Antibody variants against a PemK/MazF family toxin

An arginine on a helix of the target faces both chains of the starting antibody, meeting aromatic rings, a glutamate and a stretch of loop backbone. The target is a PemK/MazF family toxin from a type II toxin-antitoxin system of Actinomycetes, and the binder is an antibody Fv.

Target sequence: MSVPVYAGGIYYVVDDKLRLIPDEERQLHDTRRPVLVVTGSTANGDIRWPFVLACPISGSTSRKTRYDVQLAAGQGGVTKKCWIRVPAVQPLMKDVLGDRLGTLEERLLSQVQARLAQYLGMIDDNTG

Starting design: VH: QITLKESGPTLVKPTQTLTLTCTFSGFSLNKSYIAVSWIRQPPGKALEWLASIDGADKKYYNPSLKSRLTVTKDTSKNQVVLTMTNMDPVDTATYYCARELVFSFDYWGQGTLVTVSS VL: DIQMTQSPSSLSTSVGDRVTITCRASQDIDYFLAWYQQKPGKAPKLLIYDADRLRSGVASRFSGSGSGTDFTFTISSLQPEDVATYFCQQGYGSTSTFGQGTKLEIK

This is the structural model for those sequences.
């Protein structure tokens, strides 16, 4: 692994390595797509463990959910408005992670973590 | 079940430092998406968020007041402490602590009125 | 910083009427919007989170809608116990801000 892997890191991945939300189209040529790594430091830093969990990032609103987290241009190194597709969280081999675009600021990463926890059913909707 | 309670002085003189403690129970402050926040409300006026501290010890401050505010936590005591320096009569307000879950405030303390006067 | 503008600032209406309060964000906040009810002398009470999700135990006459910059809070049929001040609050970005509030009274 030649690229450090961090929670909140946004990395390019060749598009055909990803499972995408239904109805989201792929390009006709090789294209790379940003992904956000959401695994914690223990798994990310363990050189003996080959996987991370990552969310694809898309400019498409196809089947957008409230679990998706919006990024404005410049956040985390993205160049245009896009969405972190939390419901499409998936395992990736660490060695498919390409160049890092940037790192998500801590408040936004916390929002992604909250949506992931909601998606996984780890947060009670509200008690009250 | 989940409760929060504010404690500290109710009368402070101008220029003094206010220290308020929020004691909470029924949840753990151990996740980045759970926080304890301080919100104040001058009599008859709008709510104003002051500061938050989350389970990952990240701290967030209202930019207009940041130079006057410090928030800390002691997770072993289930306490969050707010310090606000250089108090002025315009800071007279009811001060609340609240649990922030997924960036909304779902449980509030009863509030404590802090009066700043000579 | 994200500013929240609430409208109207006050409202006086009759029991049984439909009440609508709006909140506008100065930038796109997606669904990170909450509505609170505050009665005199009491702490605020969370009614609606994520723009349109009703908190457990809150009466079904309360609802919220919207996303992005424009949000609406509705009471379908006003009840006497709904006399209160209502606030919106954004939870997107690095800060949290409240609207200035809407005081609701019965004629």
């Amino acid at each position: 692994m030649s690229v450090p892997v961090y929670a909140g890191g946004i990395y390019y991945v060749v598009d055909d390595k990803l499972r995408l939300i239904p109805d989201e189209e792929r390009q006709l040529h090789d294209t790379r797509r940003p992904v956000l790594v959401v695994t914690g430091s223990t798994a990310n830093g363990d050189i003996r463990w080959p996987f991370v969990l990552a969310c694809p990032i898309s400019g498409s609103t196809s089947r957008k959910t409230r679990y998706d987290v919006q990024l404005a241009a410049g956040q985390g190194g993205v160049t245009k408005k896009c969405w972190i597709r939390v419901p499409a969280v998936q395992p990736l081999m660490k060695d498919v992670l390409g160049d890092r675009l940037g790192t998500l600021e801590e408040r936004l990463l916390s929002q992604v973590q909250a949506r992931l926890a909601q998606y996984l059913g780890m947060i009670d909707d509200n008690t009250g | 079940q989940i409760t929060l309670k504010e404690s500290g002085p109710t009368l402070v003189k101008p220029t003094q430092t206010l220290t308020l403690t929020c004691t909470f129970s029924g949840f753990s402050l151990n996740k980045s998406y759970i926080a304890v926040s301080w919100i104040r409300q001058p009599p008859g006026k709008a709510l104003e968020w002051l500061a938050s501290i989350d389970g990952a010890d990240k701290k967030y401050y209202n930019p207009s007041l940041k130079s006057r505010l410090t928030v800390t936590k002691d997770t072993s005591k289930n306490q969050v402490v707010l310090t606000m320096t250089n108090m002025d009569p315009v800071d007279t307000a009811t001060y609340y602590c609240a649990r922030e879950l997924v960036f909304s405030f779902d449980y509030w303390g009863q509030g404590t009125l802090v009066t700043v006067s000579s | 910083d994200i500013q929240m503008t609430q409208s109207p600032s006050s409202l006086s209406t009759s029991v049984g009427d439909r009440v609508t309060i709006t909140c506008r964000a100065s930038q796109d906040i997606d669904y990170f919007l909450a509505w609170y009810q505050q009665k005199p002398g009491k702490a605020p009470k969370l009614l609606i989170y994520d723009a349109d999700r009703l908190r457990s135990g809150v009466a079904s006459r309360f609802s919220g809608s919207g996303s992005g910059t424009d949000f609406t809070f509705t009471i379908s049929s006003l009840q006497p116990e709904d006399v209160a001040t209502y606030f919106c609050q954004q939870g997107y970005g690095s800060t949290s801000t409240f609207g200035q509030g809407t005081k609701l009274e019965i004629k």

All structures here are computed, and every binding outcome is a prediction from a modeled interface, not a measurement. Binder residues carry H: for the heavy chain or L: for the light chain, while target residues have no prefix. Numbering runs sequentially along each chain.

At the start, the heavy chain covers the target helix from Glu106 to Gln118, including that arginine, Arg107, and reaches Ile123 just beyond it. The light chain meets the same helix and extends to Arg66, Gln70 and Lys81. Each variant adds one mutation to the best design so far.

The first variant has asparagine in place of H:Lys58, and the call is that predicted binding is up. In CDR-H2, the lysine lies against Glu106 and forms a salt bridge with it. Asparagine keeps the packing but gives up the charge pair, so the contacts do not explain the improvement. H:Asn58 is carried forward.

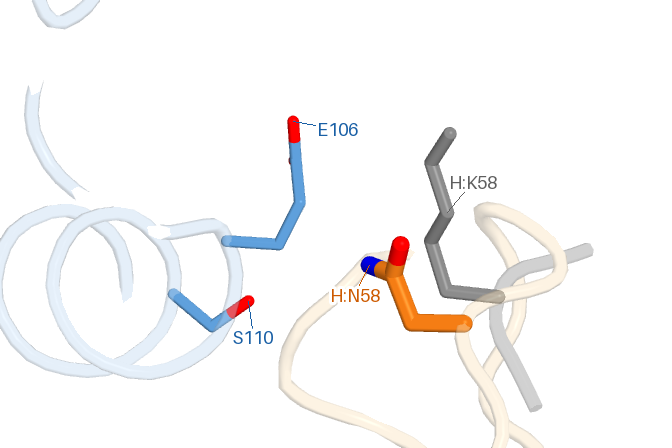
Asparagine (orange) in place of H:Lys58 (gray), with target residues Glu106 and Ser110 in blue. Throughout, dashed lines are the polar contacts of just the one model drawn; a bond that most other predictions lack is treated as absent in the text.

The variant with arginine in place of L:Tyr31 is annotated as preserving predicted affinity. The CDR-L1 tyrosine rests against Arg66. Arginine does too, adding a hydrogen bond to its backbone, but brings positive charge near Arg66 and Arg115. L:Asp50 trades its backbone hydrogen bond with Arg66 for a salt bridge, while L:Asp52 loses its bridge to that residue. These changes may cancel, and the tyrosine stays.

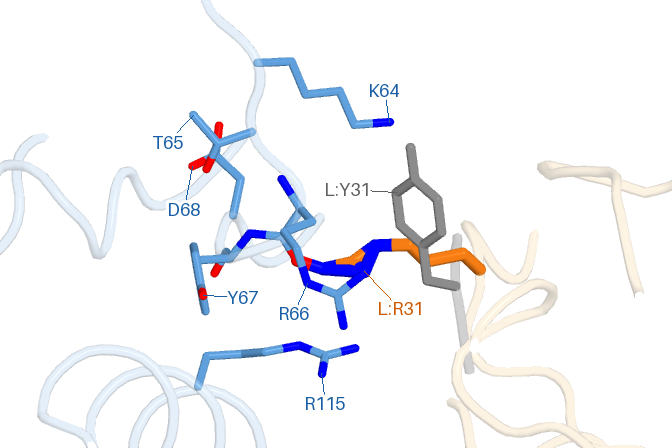
Arginine in place of L:Tyr31, with the target's Lys64 to Asp68 and Arg115.

Glutamate in place of L:Arg55 is predicted to leave the binder about as potent at binding as the best design so far. This CDR-L2 arginine now only grazes Thr127 and Gly128, and glutamate only grazes Asn126. So marginal a contact probably makes the charge unimportant. The mutation is not kept.

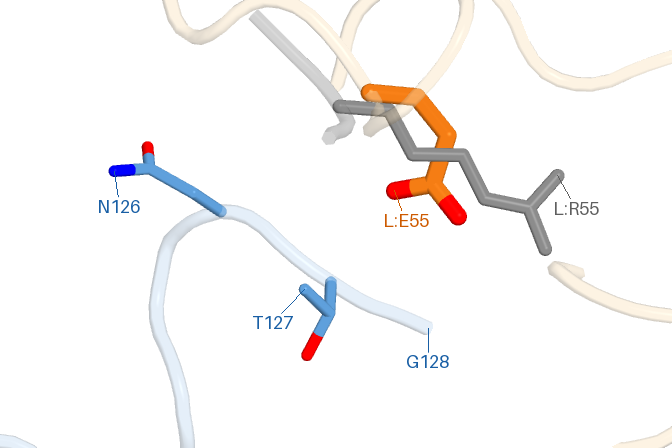
Glutamate in place of L:Arg55, with the target's Asn126, Thr127 and Gly128.

With asparagine in place of L:Asp50, modeled binding strength seems far lower than for the best design so far. This CDR-L2 aspartate forms a salt bridge with Arg115, a hydrogen bond to Gln118 and a backbone hydrogen bond with Arg66. The variant has no reliable bound arrangement from which to read new contacts. Since asparagine is similar in size but neutral, the lost charge is the likely cause. The aspartate stays.

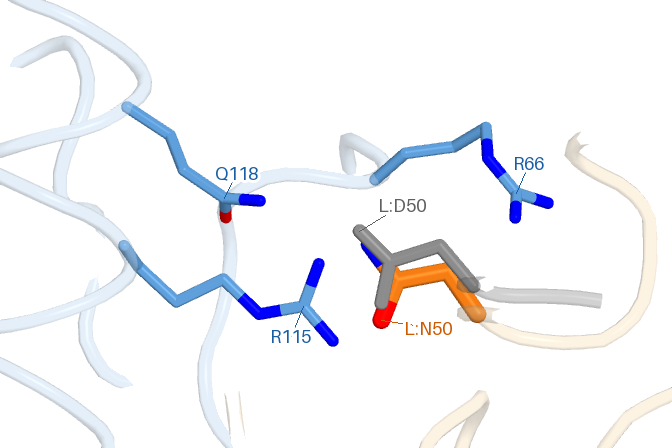
Asparagine in place of L:Asp50, with the target's Arg66, Arg115 and Gln118.

For asparagine in place of H:Tyr33, the prediction is that binding is sharply down. The CDR-H1 tyrosine spreads over Gln113, Ala114, Ala117 and Ile123, a largely nonpolar patch where the small alanines leave room for a ring. With asparagine, the binder cannot be placed with confidence. A short polar amide probably cannot cover this surface, and the tyrosine is retained.

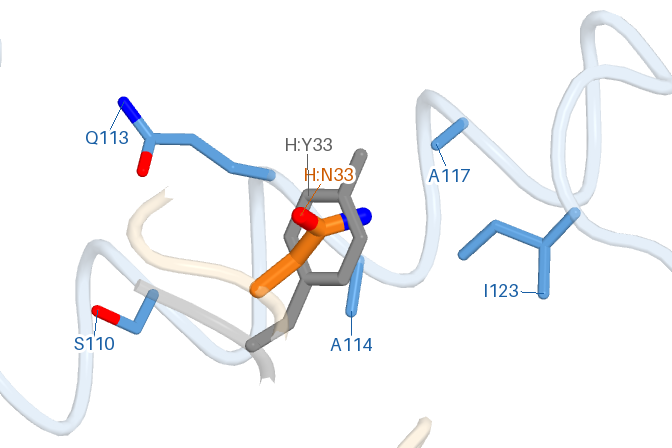
Asparagine in place of H:Tyr33, with the target's Gln113, Ala114, Ala117 and Ile123.

Threonine in place of L:Ser94 is classed as affinity-preserving in the prediction. The serine, in CDR-L3, just brushes Arg107, whereas threonine, with its extra methyl group, settles against it. The closer contact apparently adds little around an arginine that is already well attended. The serine remains.

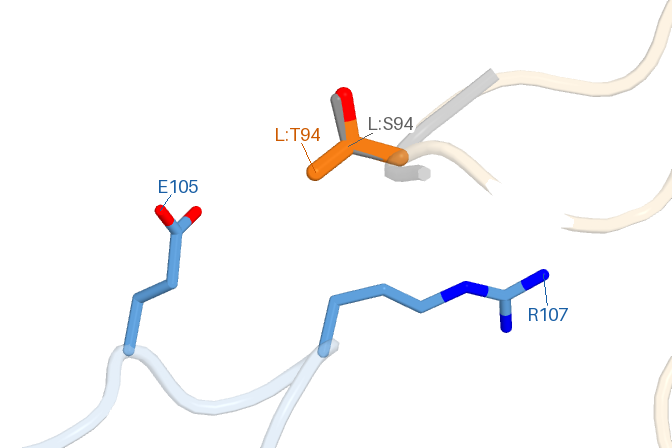
Threonine in place of L:Ser94, with the target's Glu105 and Arg107.

Tryptophan in place of L:Asp50 is expected to make the binder far less potent at binding than the best design so far. No dependable complex emerges to compare with the aspartate's links to Arg66, Arg115 and Gln118. The bulky ring may crowd this polar site, but the much smaller asparagine also fares badly, which points to their shared lack of negative charge. The mutation is dropped.

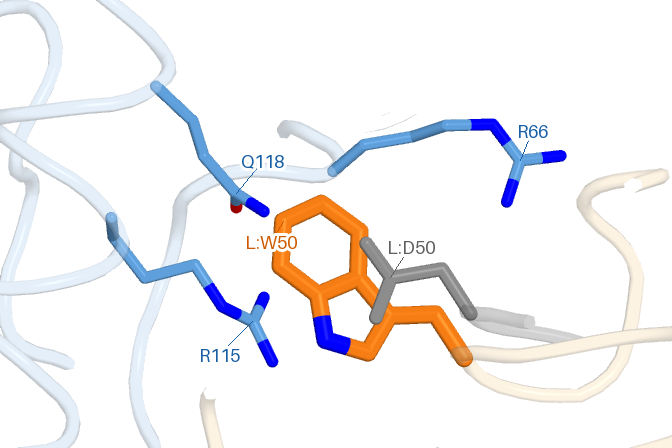
Tryptophan in place of L:Asp50, with the target's Arg66, Arg115 and Gln118.

With glycine in place of H:Asn58, computed binding strength seems level with the best design so far. Asparagine leans on Glu106, while glycine makes no lasting target contact. Elsewhere, L:Arg53 gains a hydrogen bond to Tyr67 and H:Phe103 loses its packing against Ala114. Since having no side chain serves about as well, the earlier gain may owe more to removing lysine than to adding asparagine. H:Asn58 stays.

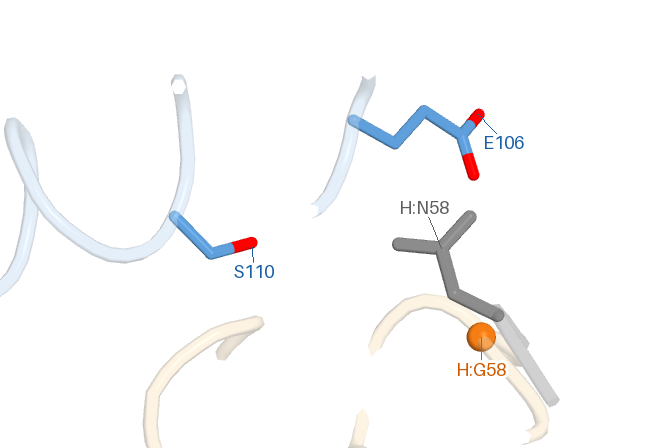
Glycine in place of H:Asn58, with the target's Glu106 and Ser110.

The call for lysine in place of L:Asp28 is that predicted binding is down. The aspartate, in CDR-L1, forms a salt bridge with Lys81 on a target loop. The variant yields no trustworthy pose, but replacing an attractive pair with two positive charges is a plausible cause. The aspartate is kept.

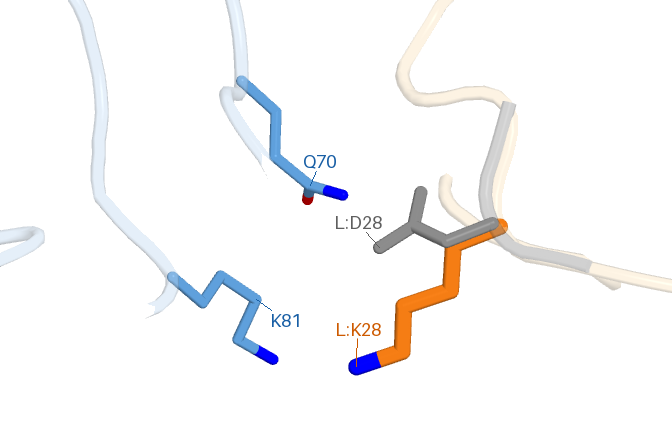
Lysine in place of L:Asp28, with the target's Gln70 and Lys81.

The variant with aspartate in place of L:Gly91 is annotated as leaving modeled affinity about the same. In the best design so far, this CDR-L3 glycine only skims Arg107 and Gln111. Aspartate makes a salt bridge with Arg107 and a backbone hydrogen bond with Gln111, and H:Phe103 gains contact with Arg115. The cost of stripping water from the new carboxylate may offset these additions. The glycine stays.

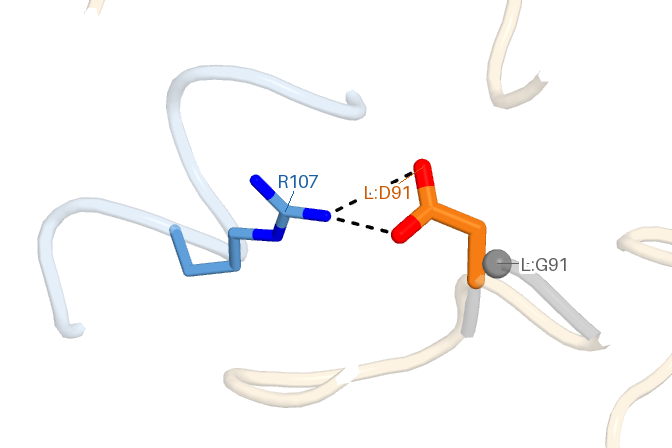
Aspartate in place of L:Gly91, with the target's Arg107.

Leucine in place of H:Val102 is predicted to make the binder more potent at binding than the best design so far. In the current model, this CDR-H3 valine packs only against Ile123. Leucine, one carbon longer, holds that contact and also reaches Gln118, probably filling the space between the helix and the following loop more fully. H:Leu102 is carried forward.

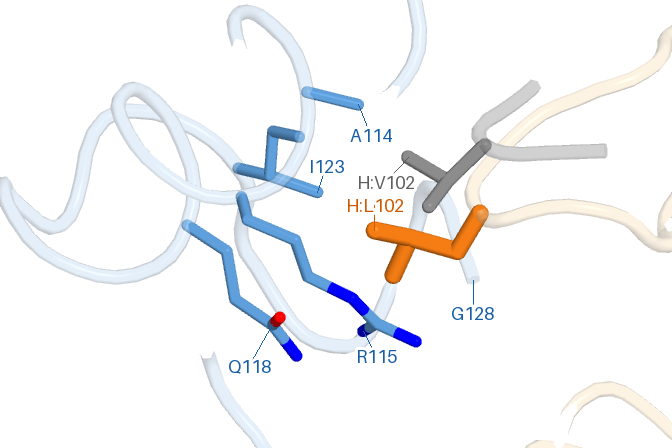
Leucine in place of H:Val102, with the target's Ala114, Arg115, Gln118 and Ile123.

With asparagine in place of L:Phe32, predicted binding strength seems higher than for the best design so far. The CDR-L1 phenylalanine lies against Arg115, whereas asparagine forms a hydrogen bond to Gln111. H:Leu102 also gains packing against Ala114, and L:Asp28 gains a hydrogen bond to Gln70. A small amide may suit this polar stretch and let nearby loops settle closer. L:Asn32 is carried forward.

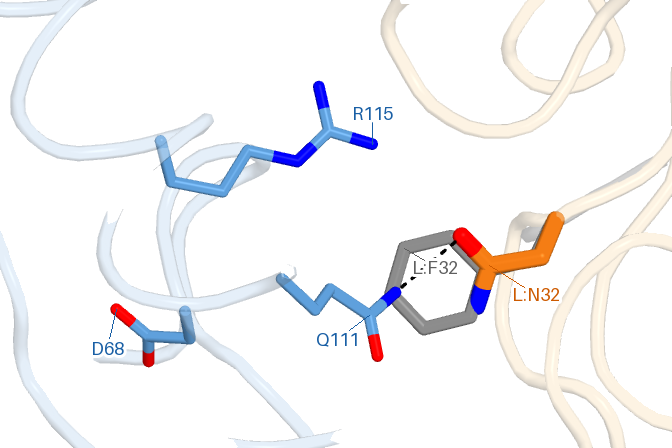
Asparagine in place of L:Phe32, with the target's Asp68, Gln111 and Arg115.

For phenylalanine in place of H:Tyr60, the computed call is that binding is flat. The CDR-H2 tyrosine sits against Arg107, and phenylalanine touches both Arg107 and Glu106. Meanwhile, H:Phe103 exchanges contact with Arg107 for contact with Arg115. The hydroxyl appears dispensable, but removing it brings no advantage, so the tyrosine stays.

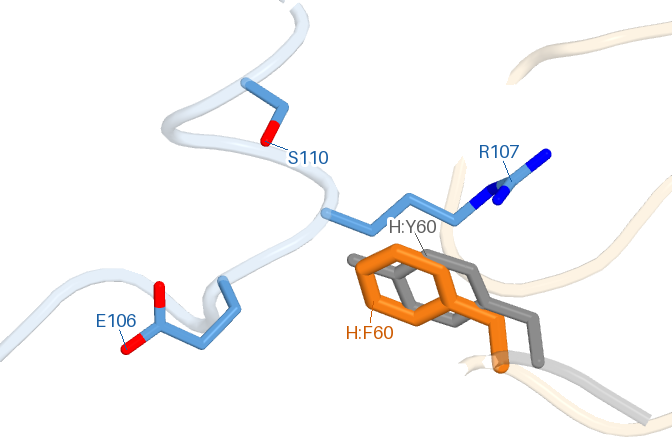
Phenylalanine in place of H:Tyr60, with the target's Glu106, Arg107 and Ser110.

Arginine in place of L:Tyr31, now alongside H:Leu102 and L:Asn32, is again predicted to be affinity-preserving. It keeps the tyrosine's packing against Arg66 and adds a hydrogen bond to that residue's backbone, at the price of neighboring like charges. L:Tyr49 gains a hydrogen bond to the backbone of Asp125, while L:Asp50 loses its backbone hydrogen bond with Arg66. The trade again looks even, and the mutation is not kept.

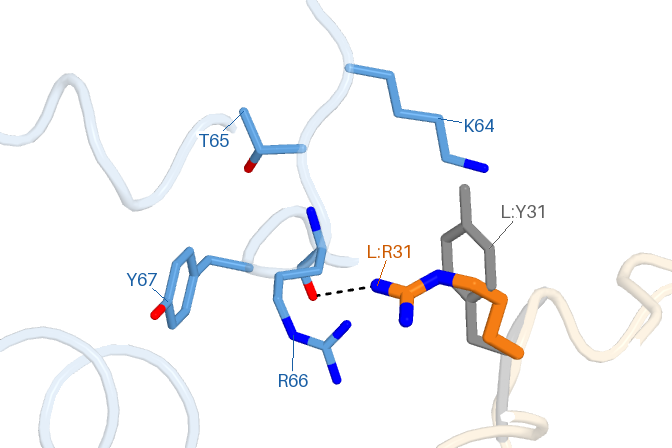
Arginine in place of L:Tyr31, with the target's Lys64, Thr65, Arg66 and Tyr67.

Asparagine in place of L:Tyr92 is expected to render the binder less potent at binding than the best design so far. The CDR-L3 tyrosine lies along Gln70 and forms hydrogen bonds to its backbone and to Gln75. Asparagine, probably too short to span that distance, makes only a glancing contact with Gln111. H:Leu102 loses Ala114, and H:Phe103 shifts from Arg107 to Arg115. New packing of L:Asp28 against Lys81 and a hydrogen bond from L:Asp30 to Gln70 apparently do not compensate. The tyrosine remains.

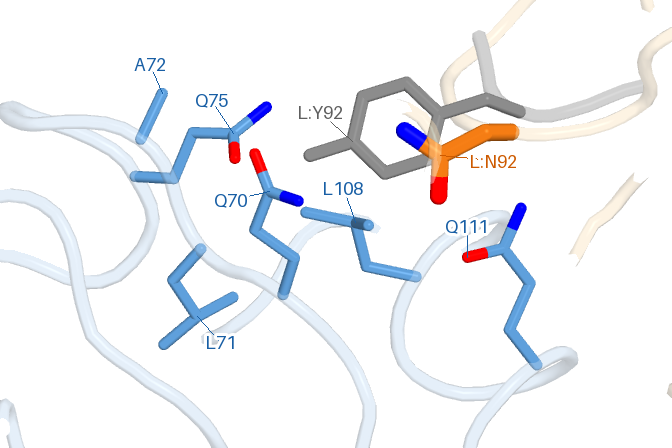
Asparagine in place of L:Tyr92, with the target's Gln70, Gln75, Leu108 and Gln111.

With glutamate in place of H:Tyr33, modeled binding strength seems far below that of the best design so far. Glutamate still touches Ala114 and Ile123 but gives up Gln113 and Ala117. H:Leu102 gains contact with Asp125, and H:Phe103 moves from Arg107 to Arg115. L:Asp28 and L:Asp30 lose their contacts with Gln70, though the latter gains a hydrogen bond to Trp83. As with asparagine, a smaller polar side chain appears a poor substitute for the ring on this patch. The tyrosine stays.

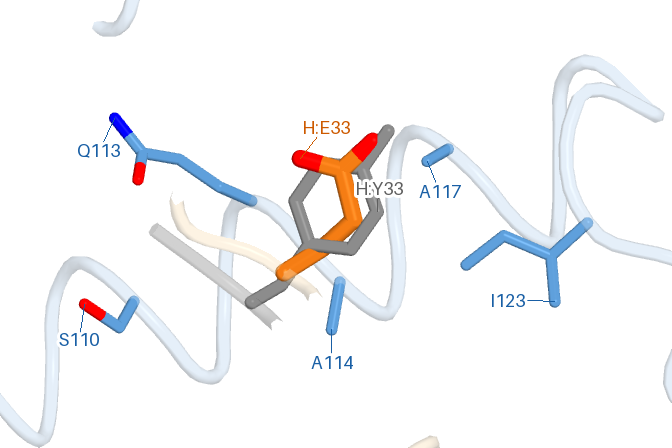
Glutamate in place of H:Tyr33, with the target's Gln113, Ala114, Ala117 and Ile123.

The best design overall combines asparagine in place of H:Lys58, leucine in place of H:Val102 and asparagine in place of L:Phe32. Its predicted binding is far better than that of the starting design, and its interface is modeled with moderate confidence.

Final design: VH: QITLKESGPTLVKPTQTLTLTCTFSGFSLNKSYIAVSWIRQPPGKALEWLASIDGADNKYYNPSLKSRLTVTKDTSKNQVVLTMTNMDPVDTATYYCARELLFSFDYWGQGTLVTVSS VL: DIQMTQSPSSLSTSVGDRVTITCRASQDIDYNLAWYQQKPGKAPKLLIYDADRLRSGVASRFSGSGSGTDFTFTISSLQPEDVATYFCQQGYGSTSTFGQGTKLEIK

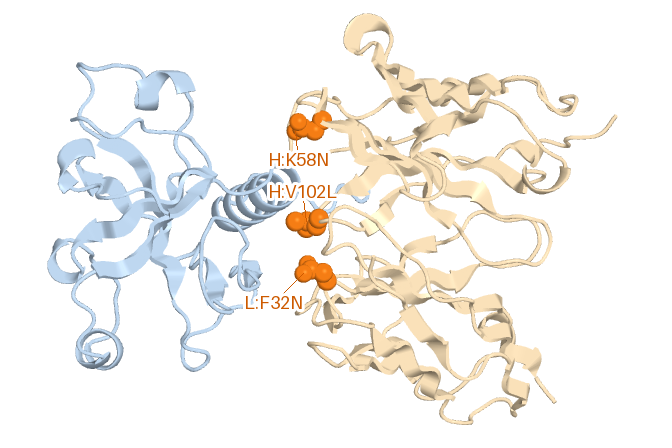
The whole final complex, with the target in pale blue, the binder in pale orange and the side chains that differ from the start as orange spheres.

Against this target, the predictions favor nonpolar cover over Ala114, Ala117 and Ile123, with the ring of H:Tyr33 and leucine rather than valine at H:102. They favor acidic side chains opposite basic ones at L:Asp50, facing Arg115, and L:Asp28, facing Lys81. They also favor the long reach of L:Tyr92 toward Gln70 and Gln75, a small hydrogen-bonding amide at L:32 beside Gln111, and a small neutral residue at H:58.

Arg107 is held by H:Glu100, H:Tyr60, H:Phe103 and the backbone of L:Gly93, and further contacts to it from L:91 or L:94 bring no predicted gain. Neither does arginine at L:31 or a charge reversal at L:55. The changes to avoid, by these predictions, are removing the negative charge at L:50, placing a positive charge at L:28, and exchanging the tyrosine at H:33 or L:92 for a smaller polar side chain.